Mutating a minibinder against phosphoenolpyruvate synthase

The target was this sequence from phosphoenolpyruvate synthase: MSESFRDCFALECEAVKRVRNDMGLTNVEIMVPFVRTVAQAKAVVEELERQGLKRGENGLKLIMMCEIPSNALLAEQFLEYFDGFSIGSNDMTQLALGLDRDSGVVSELFDERNDAVKALLSMAIRAAKKQGKYVGICGQGPSDHEDFAAWLMEEGIDSLSLNPDTVVQTWLGLAELNK

The starting design was a 65-residue minibinder: RIERIAEVFEAAARLIEEATGEEVLVSEQEVIDLRRGRIEVEVIARRVNPSDPALEISAREPIRN

Computed backbone of the complex, before any changes:
Amino acid sequence: MSESFRDCFALECEAVKRVRNDMGLTNVEIMVPFVRTVAQAKAVVEELERQGLKRGENGLKLIMMCEIPSNALLAEQFLEYFDGFSIGSNDMTQLALGLDRDSGVVSELFDERNDAVKALLSMAIRAAKKQGKYVGICGQGPSDHEDFAAWLMEEGIDSLSLNPDTVVQTWLGLAELNK
Amino acid sequence: RIERIAEVFEAAARLIEEATGEEVLVSEQEVIDLRRGRIEVEVIARRVNPSDPALEISAREPIRN
């Protein structure tokens, strides 16, 4: 673990503690992005505890970004350390399909509705639902594709982060399907 | 109240930027909470660095609250 990482991490932890404890915003949650392995998940949670941020203390929730295929494949193990998932469907798609950033040709293959991506998302959603834990999604896919949002709702997604332009339209579309 | 949360997150972002030299983005988006059947506003502060793990902080408030 690099010295730069420890300094930055400690400062982020102090900012969280100030916001929650000193300013009283106890609905503030921590999200941990790009956790690659279960061992890394354990290490991060243990370091958060050393910094004074214990999961469950004063209502603290720890959410892991589910954005790497390993997160879906080992979802139950990752969820031992977290209160839920926030799915990063853009990164999941990029990594599942082996797409490099900034290639013009590769960008044409980017499709969050690809069956391989859906298989991974289904694994993550089902694992979280089985354990009674939160699973939401952030990213442009549900905003851009109402059929994707509908599919996520059928799988049991708990929340959809959307562009403000599309929220009402998506809500109305989902209400029709959820009859 | 969401404006106050955004102000607090902007202050936290500035502190982190000064200490790390890395840019921190504060953003807002709307969330459909399907379990509760309501729309919320979410404020997120995160580093714009694609490298090694960092923390993101977030808070959600119901729009009709």

The site combined a helical surface with two strand edges. The binder's helix lay against target L11, A15, V19, M23 and L25. Its first strand paired with the backbone of target L160 and L162, and its third strand with that of target E29 and M31.

Every statement about binding here came from a prediction, and the structures too were computed rather than measured. Each round mutated the best design so far, called the reference, and was compared with it. Target residues are labelled as such, and all others belong to the binder.

Round 1 tried R47V/E56P/E61L. R47 formed a salt bridge with target E12, E56 paired backbones with target M31, and E61 hydrogen-bonded to target N27. The predicted consequence was far worse binding, with no reliable placement of the binder. Proline lacks the amide hydrogen used in strand pairing and valine cannot form a salt bridge, so either could have contributed.

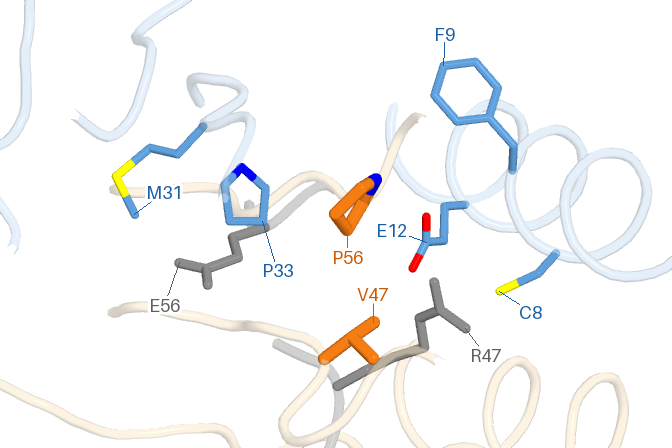
E56P and R47V overlaid on the reference pose near target E12 and M31, with old side chains gray, new ones orange and target residues blue. Dashes in these pictures mark polar contacts in a single prediction; some don't hold up in repeat predictions, and the text doesn't count them.

Round 2 tried L15F/I32L/V41P. L15 and V41 had no steady target contact, while I32, in the first strand, packed against target L162, V167, T170 and W171. Against the reference, predicted binding was far worse. No dependable pose emerged, but leucine may have fitted that patch poorly, or proline may have disrupted the second strand.

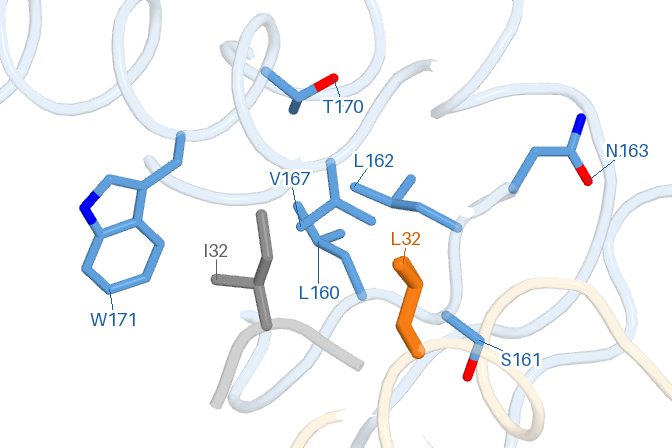
I32L overlaid on the reference pose near target L162, V167 and W171.

Round 3 introduced V31H/L55N. V31 rested on target S161, and the loop residue L55 on target F9, E12 and L48. With these mutations in place, the binder was predicted to bind far more loosely, and its position was uncertain. Putting polar asparagine into a largely hydrophobic spot was a plausible cause.

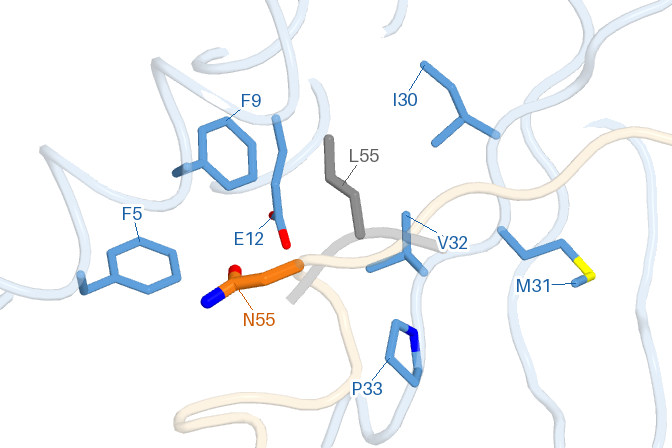
L55N overlaid on the reference pose near target F9, E12 and I30.

Round 4 tested D52I/E56N/E61N. D52 had no regular partner, E56 paired with target M31, and E61 bonded to target N27. Predicted binding with this set held about level, and the reference stayed. N56 kept the pairing and added target P33, while I52 and N61 only grazed target F5 and N27, respectively. Position 56 apparently did not need a negative charge.

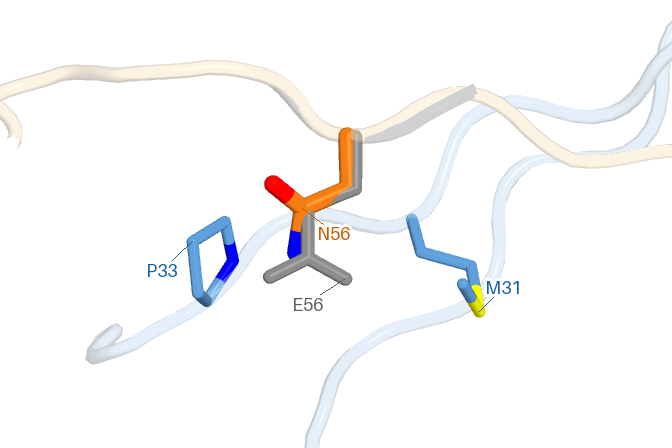
E56N beside target M31 and P33.

Round 5 tried R35H/A54I/I57F. R35 brushed target D158, A54 brushed target E12, M31 and P33, and I57 sat against target V16. The computed effect was weaker binding. H35 gained hydrogen bonds to target K129 and D158, I54 made only light contact, and F57 stayed on target V16, while E30 lost target P164. These contacts did not clearly explain the decline.

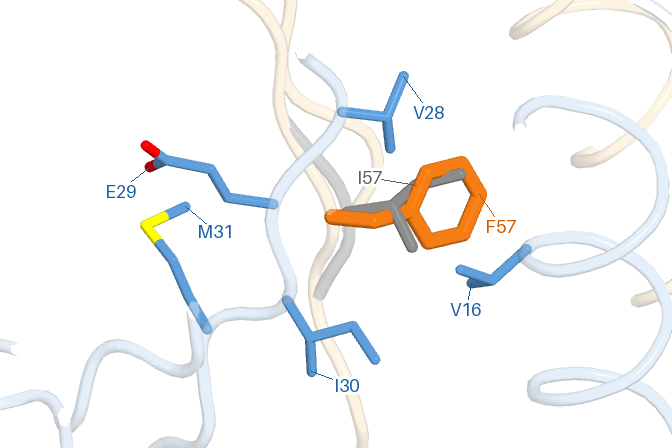
I57F among target V16, V28 and I30.

Round 6 combined L34G/G37F/R47K. L34 nestled against target M153, I157 and L160, G37 skimmed target W171, and R47 bridged to target E12. Relative to the reference, the prediction was far worse, and the binder could not be placed with confidence. Glycine probably left a hydrophobic patch uncovered, although the added ring or the shorter lysine could also have hurt.

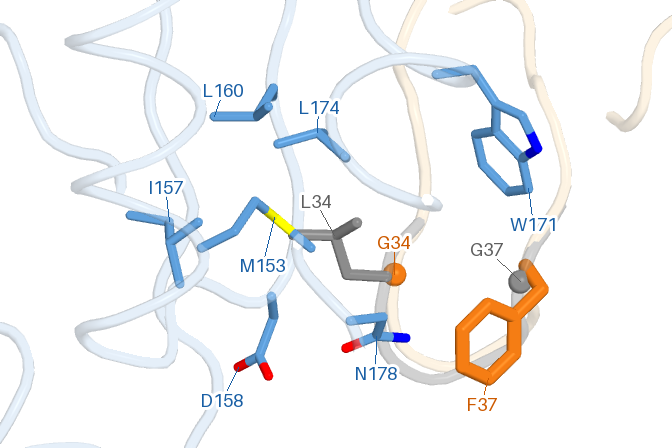
L34G and G37F near target M153, I157, L160 and W171.

Round 7 tested A54G/R60L. A54 touched the target only lightly, whereas R60, in the third strand, hydrogen-bonded to target N27, Y134 and S159. Once mutated, the binder was expected to bind more loosely. The pose was uncertain, but leucine's lack of side-chain hydrogen bonds or a floppier glycine loop could have been responsible.

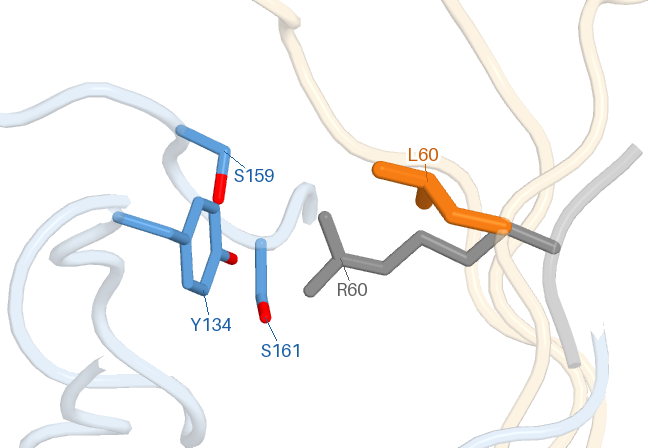
R60L near target Y134, S159 and S161.

Round 8 tried I32A/E42D/R60M. I32 covered the patch around target L162, E42 grazed target S161, and R60 bonded to target N27, Y134 and S159. Predicted binding with this trio worsened greatly, leaving no trustworthy pose. Alanine removed hydrophobic bulk and methionine removed hydrogen-bond donors, which may have loosened both pairing strands at once.

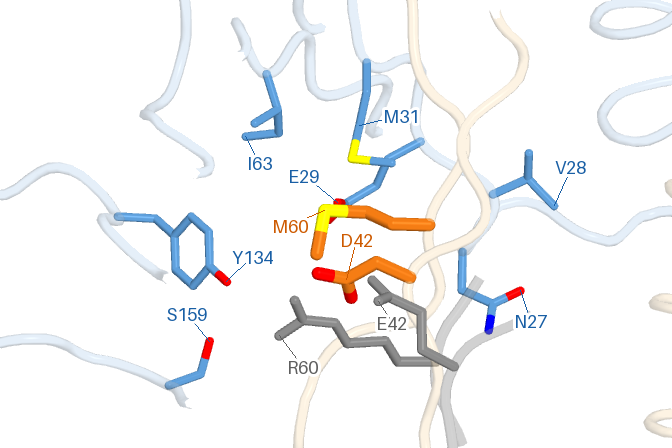
R60M and E42D overlaid on the reference pose near target N27, E29, Y134 and S159.

Round 9 paired R38F/A54I. R38 just reached target W171, and A54 lay at the fringe of target E12, M31 and P33. The predicted result was worse binding, with no reliable pose to explain it. A54I had now appeared in two weaker variants, suggesting that this loop position disliked bulk, though it was never tested alone.

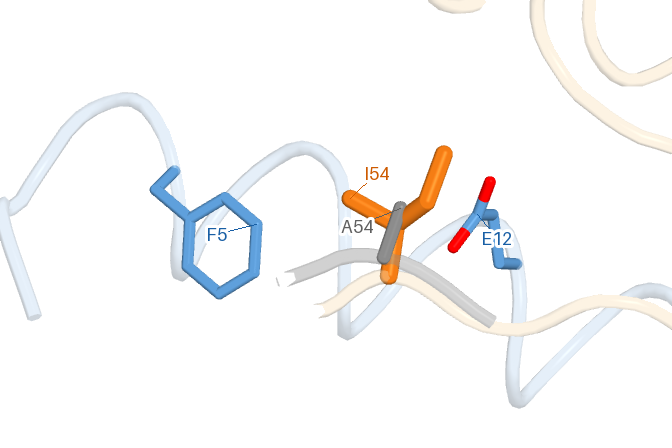
A54I near target F5 and E12.

Round 10 introduced A19E/A59L. A19, in the helix, packed against target L11, and A59 against target V28. Compared with the reference, predicted binding was about equivalent, and neither mutation was kept. E19 met target A15 and formed a salt bridge with target R18, while L59 lay on target N27. Along the helix, A12 and L15 gained contacts as I5 and V8 lost some, so the changes may have cancelled.

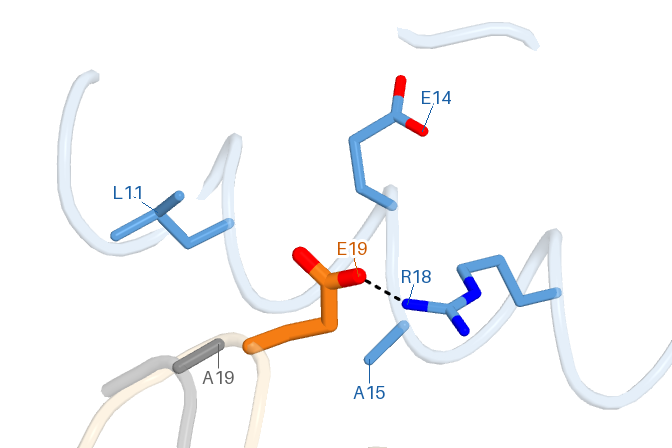
A19E near target L11, A15 and R18, with the reference overlaid on the new pose.

Round 11 tested V8A/I39F/I57M. V8 contacted target V19, M23 and L25, I39 met target V167, and I57 met target V16. With these mutations, the binder was predicted to bind more tightly, and it became the reference. M57 spanned target V16, V19 and V28, A8 retained target V19 and M23, and F39 only skimmed target L162. F9 also reached target V19. Flexible methionine may have suited this hydrophobic surface better than branched isoleucine or rigid phenylalanine.

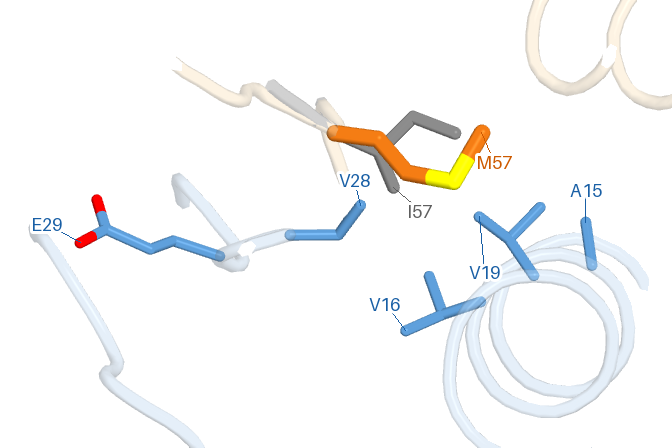
I57M among target V16, V19 and V28.

Round 12 tried A8S/D52E/S58N. A8 rested on target V19 and M23, D52 brushed target F5, and S58 paired backbones with target E29. Modelled binding with this set worsened. E52 and N58 added hydrogen bonds to target S2 and E29, respectively, but S8 kept only faint contact, I44 lost target M31 and L55 lost target C13. The polar bonds, which compete with water, probably did not repay the lost packing.

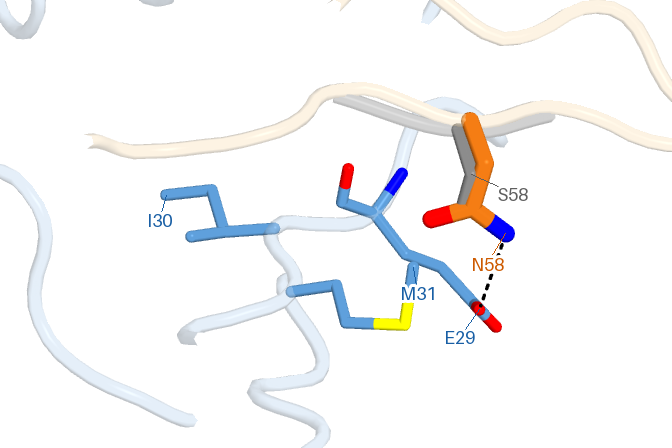
S58N beside target E29, I30 and M31.

Round 13 combined L15F/E56I. L15 grazed target R18, and E56 paired with and leaned on target M31. The predicted consequence was better binding, and both mutations were carried forward. F15 spread over target L11, E14, A15 and R18, while I56 kept the pairing and added target P33. A broad ring and a strand-favoring hydrophobic residue could each have helped. The result also pointed toward I32L or V41P as the trouble in round 2.

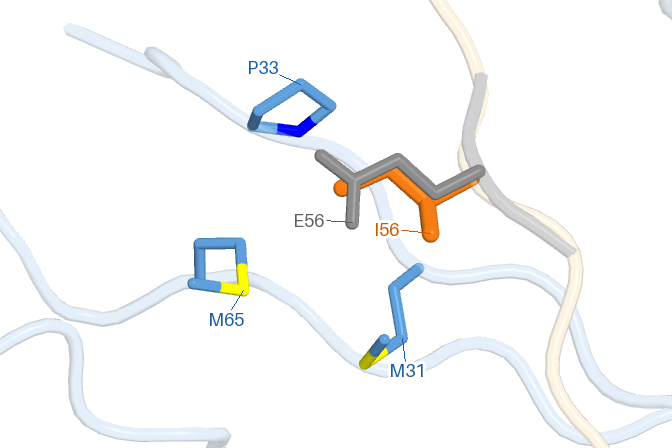
E56I beside target M31, P33 and M65.

Round 14 introduced T20S/A54S. T20 packed against target C8 and L11, and A54 lightly touched target F9, E12, V32 and P33. Against the reference, predicted binding was better, so this variant replaced it. Both serines made only glancing contacts, giving no direct explanation. L55 traded target L48 for target I30 and M57 reached target V28, which suggested a small resettling.

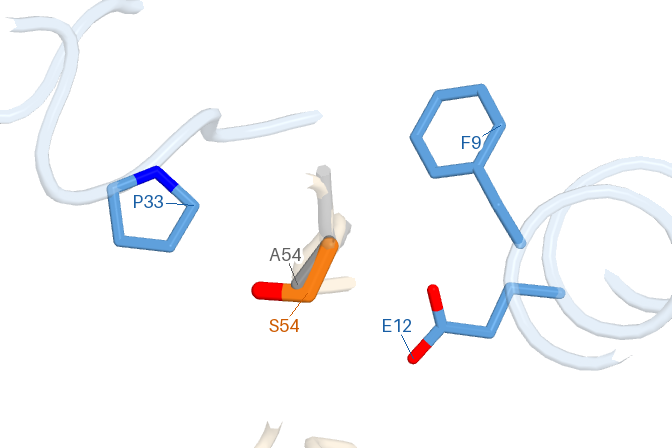
A54S near target F9, E12 and P33.

Round 15 tested F39R/D52G/P53L. In the current reference, F39 lay on target L162, D52 formed a salt bridge with target R36, and P53 sat on target F5 and F9. Once these mutations were made, the binder was expected to bind more tightly, and all were kept. L53 packed against target F9 and V44, R39 met target V167, and G52 gave up the bridge. A freer loop may have let leucine settle onto the hydrophobic surface.

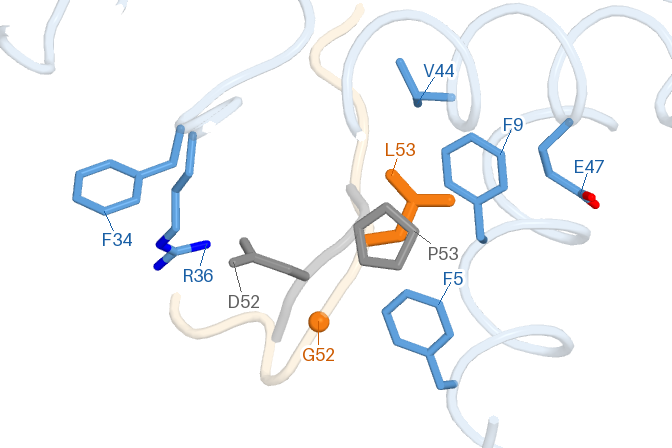
P53L and D52G near target F5, F9, R36 and V44.

Round 16 tried R1S/E10R/E42Q. R1 and E10 had no lasting target contact, and E42 brushed target S161. Predicted binding with this set improved, making it the reference. S1 and R10 remained off the interface, and Q42 grazed target M31. R35 gained a salt bridge with target D158, while E30, V31 and R39 lost packing. The contacts gave no clear reason, though shedding negative charge may have suited a site bearing several acidic residues.

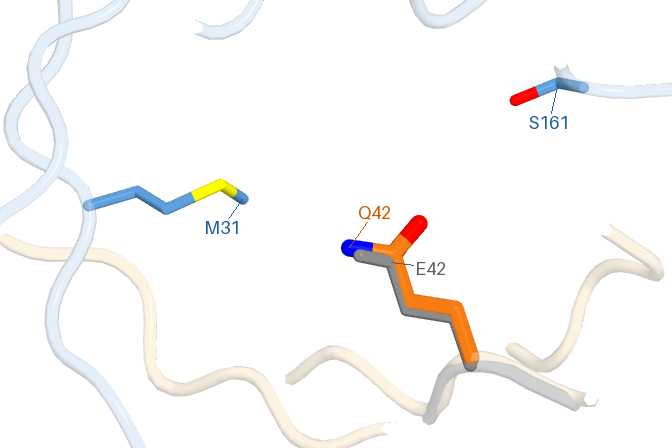
E42Q near target M31 and S161.

Round 17 introduced I5W/L55Y/R60T. I5 touched target L25, L55 sat among target F9, E12, C13, V16 and I30, and R60 bonded to target N27 and Y134. The computed effect was far worse binding. W5 added target N27 and V28, and Y55 added target V32 and L48 plus hydrogen bonds to the target backbone, but T60 kept only a faint touch on target N27. Losing the arginine's bonds or crowding the pocket with tyrosine may have outweighed the extra contacts.

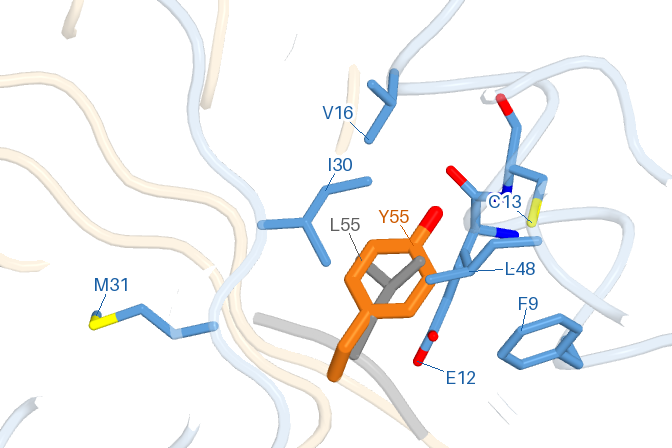
L55Y among target F9, E12, C13, V16, I30 and L48.

Round 18 tested D33N/L34R/L53F. D33 skimmed target D158 and S159, L34 packed against target M153, I157, D158 and L160, and L53 against target F9 and V44. Beside the reference, predicted binding was about the same, and the mutations were not kept. N33 remained peripheral, R34 preserved the packing and bonded to the backbone of target M153 and I157, and F53 added target A43 and E47. Arginine's aliphatic stem probably stood in for leucine as glycine could not.

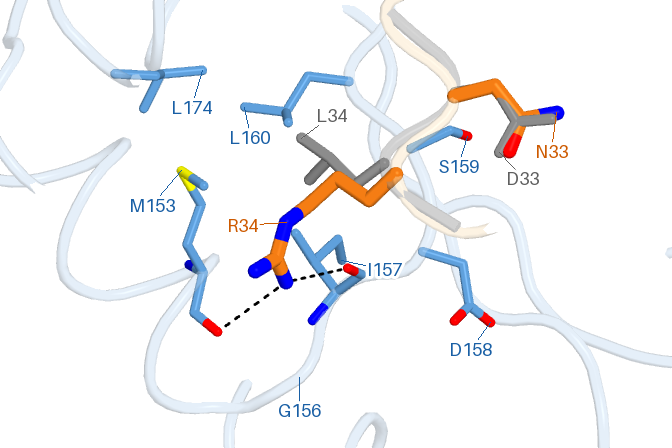
L34R and D33N near target M153, I157, D158 and L160.

The best design came from round 16 and was predicted to bind far better than the start. It carried R1S/V8A/E10R/L15F/T20S/I39R/E42Q/D52G/P53L/A54S/E56I/I57M, giving this sequence: SIERIAEAFRAAARFIEEASGEEVLVSEQEVIDLRRGRREVQVIARRVNPSGLSLIMSAREPIRN

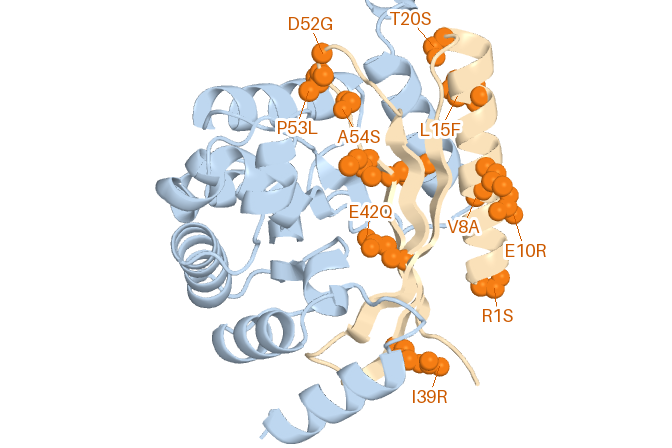
The final complex, with the target pale blue, the binder pale orange and side chains that differ from the start as orange spheres.

The predictions favored a binder that paired with both target strand edges, through positions 30, 32 and 34 on one side and 56 and 58 on the other, with hydrophobic packing alongside. That meant isoleucine at 32, a long aliphatic portion at 34, leucine or phenylalanine at 53, leucine at 55, isoleucine at 56 and methionine at 57. On the helix they favored alanine at 8, facing target V19 and M23, and phenylalanine at 15, across target L11 to R18. Arginines at 47 and 60 supplied polar links to target E12 and Y134.

The predictions disfavored variants with proline in a strand, a truncated side chain at 32 or 34, isoleucine at 54, asparagine or tyrosine at 55, or a replacement for R47 or R60. Because the mutations always came in groups, each preference remained an inference. Overall, well-fitted packing around intact strand pairing appeared to serve predicted binding better than simply adding hydrogen bonds or bulk.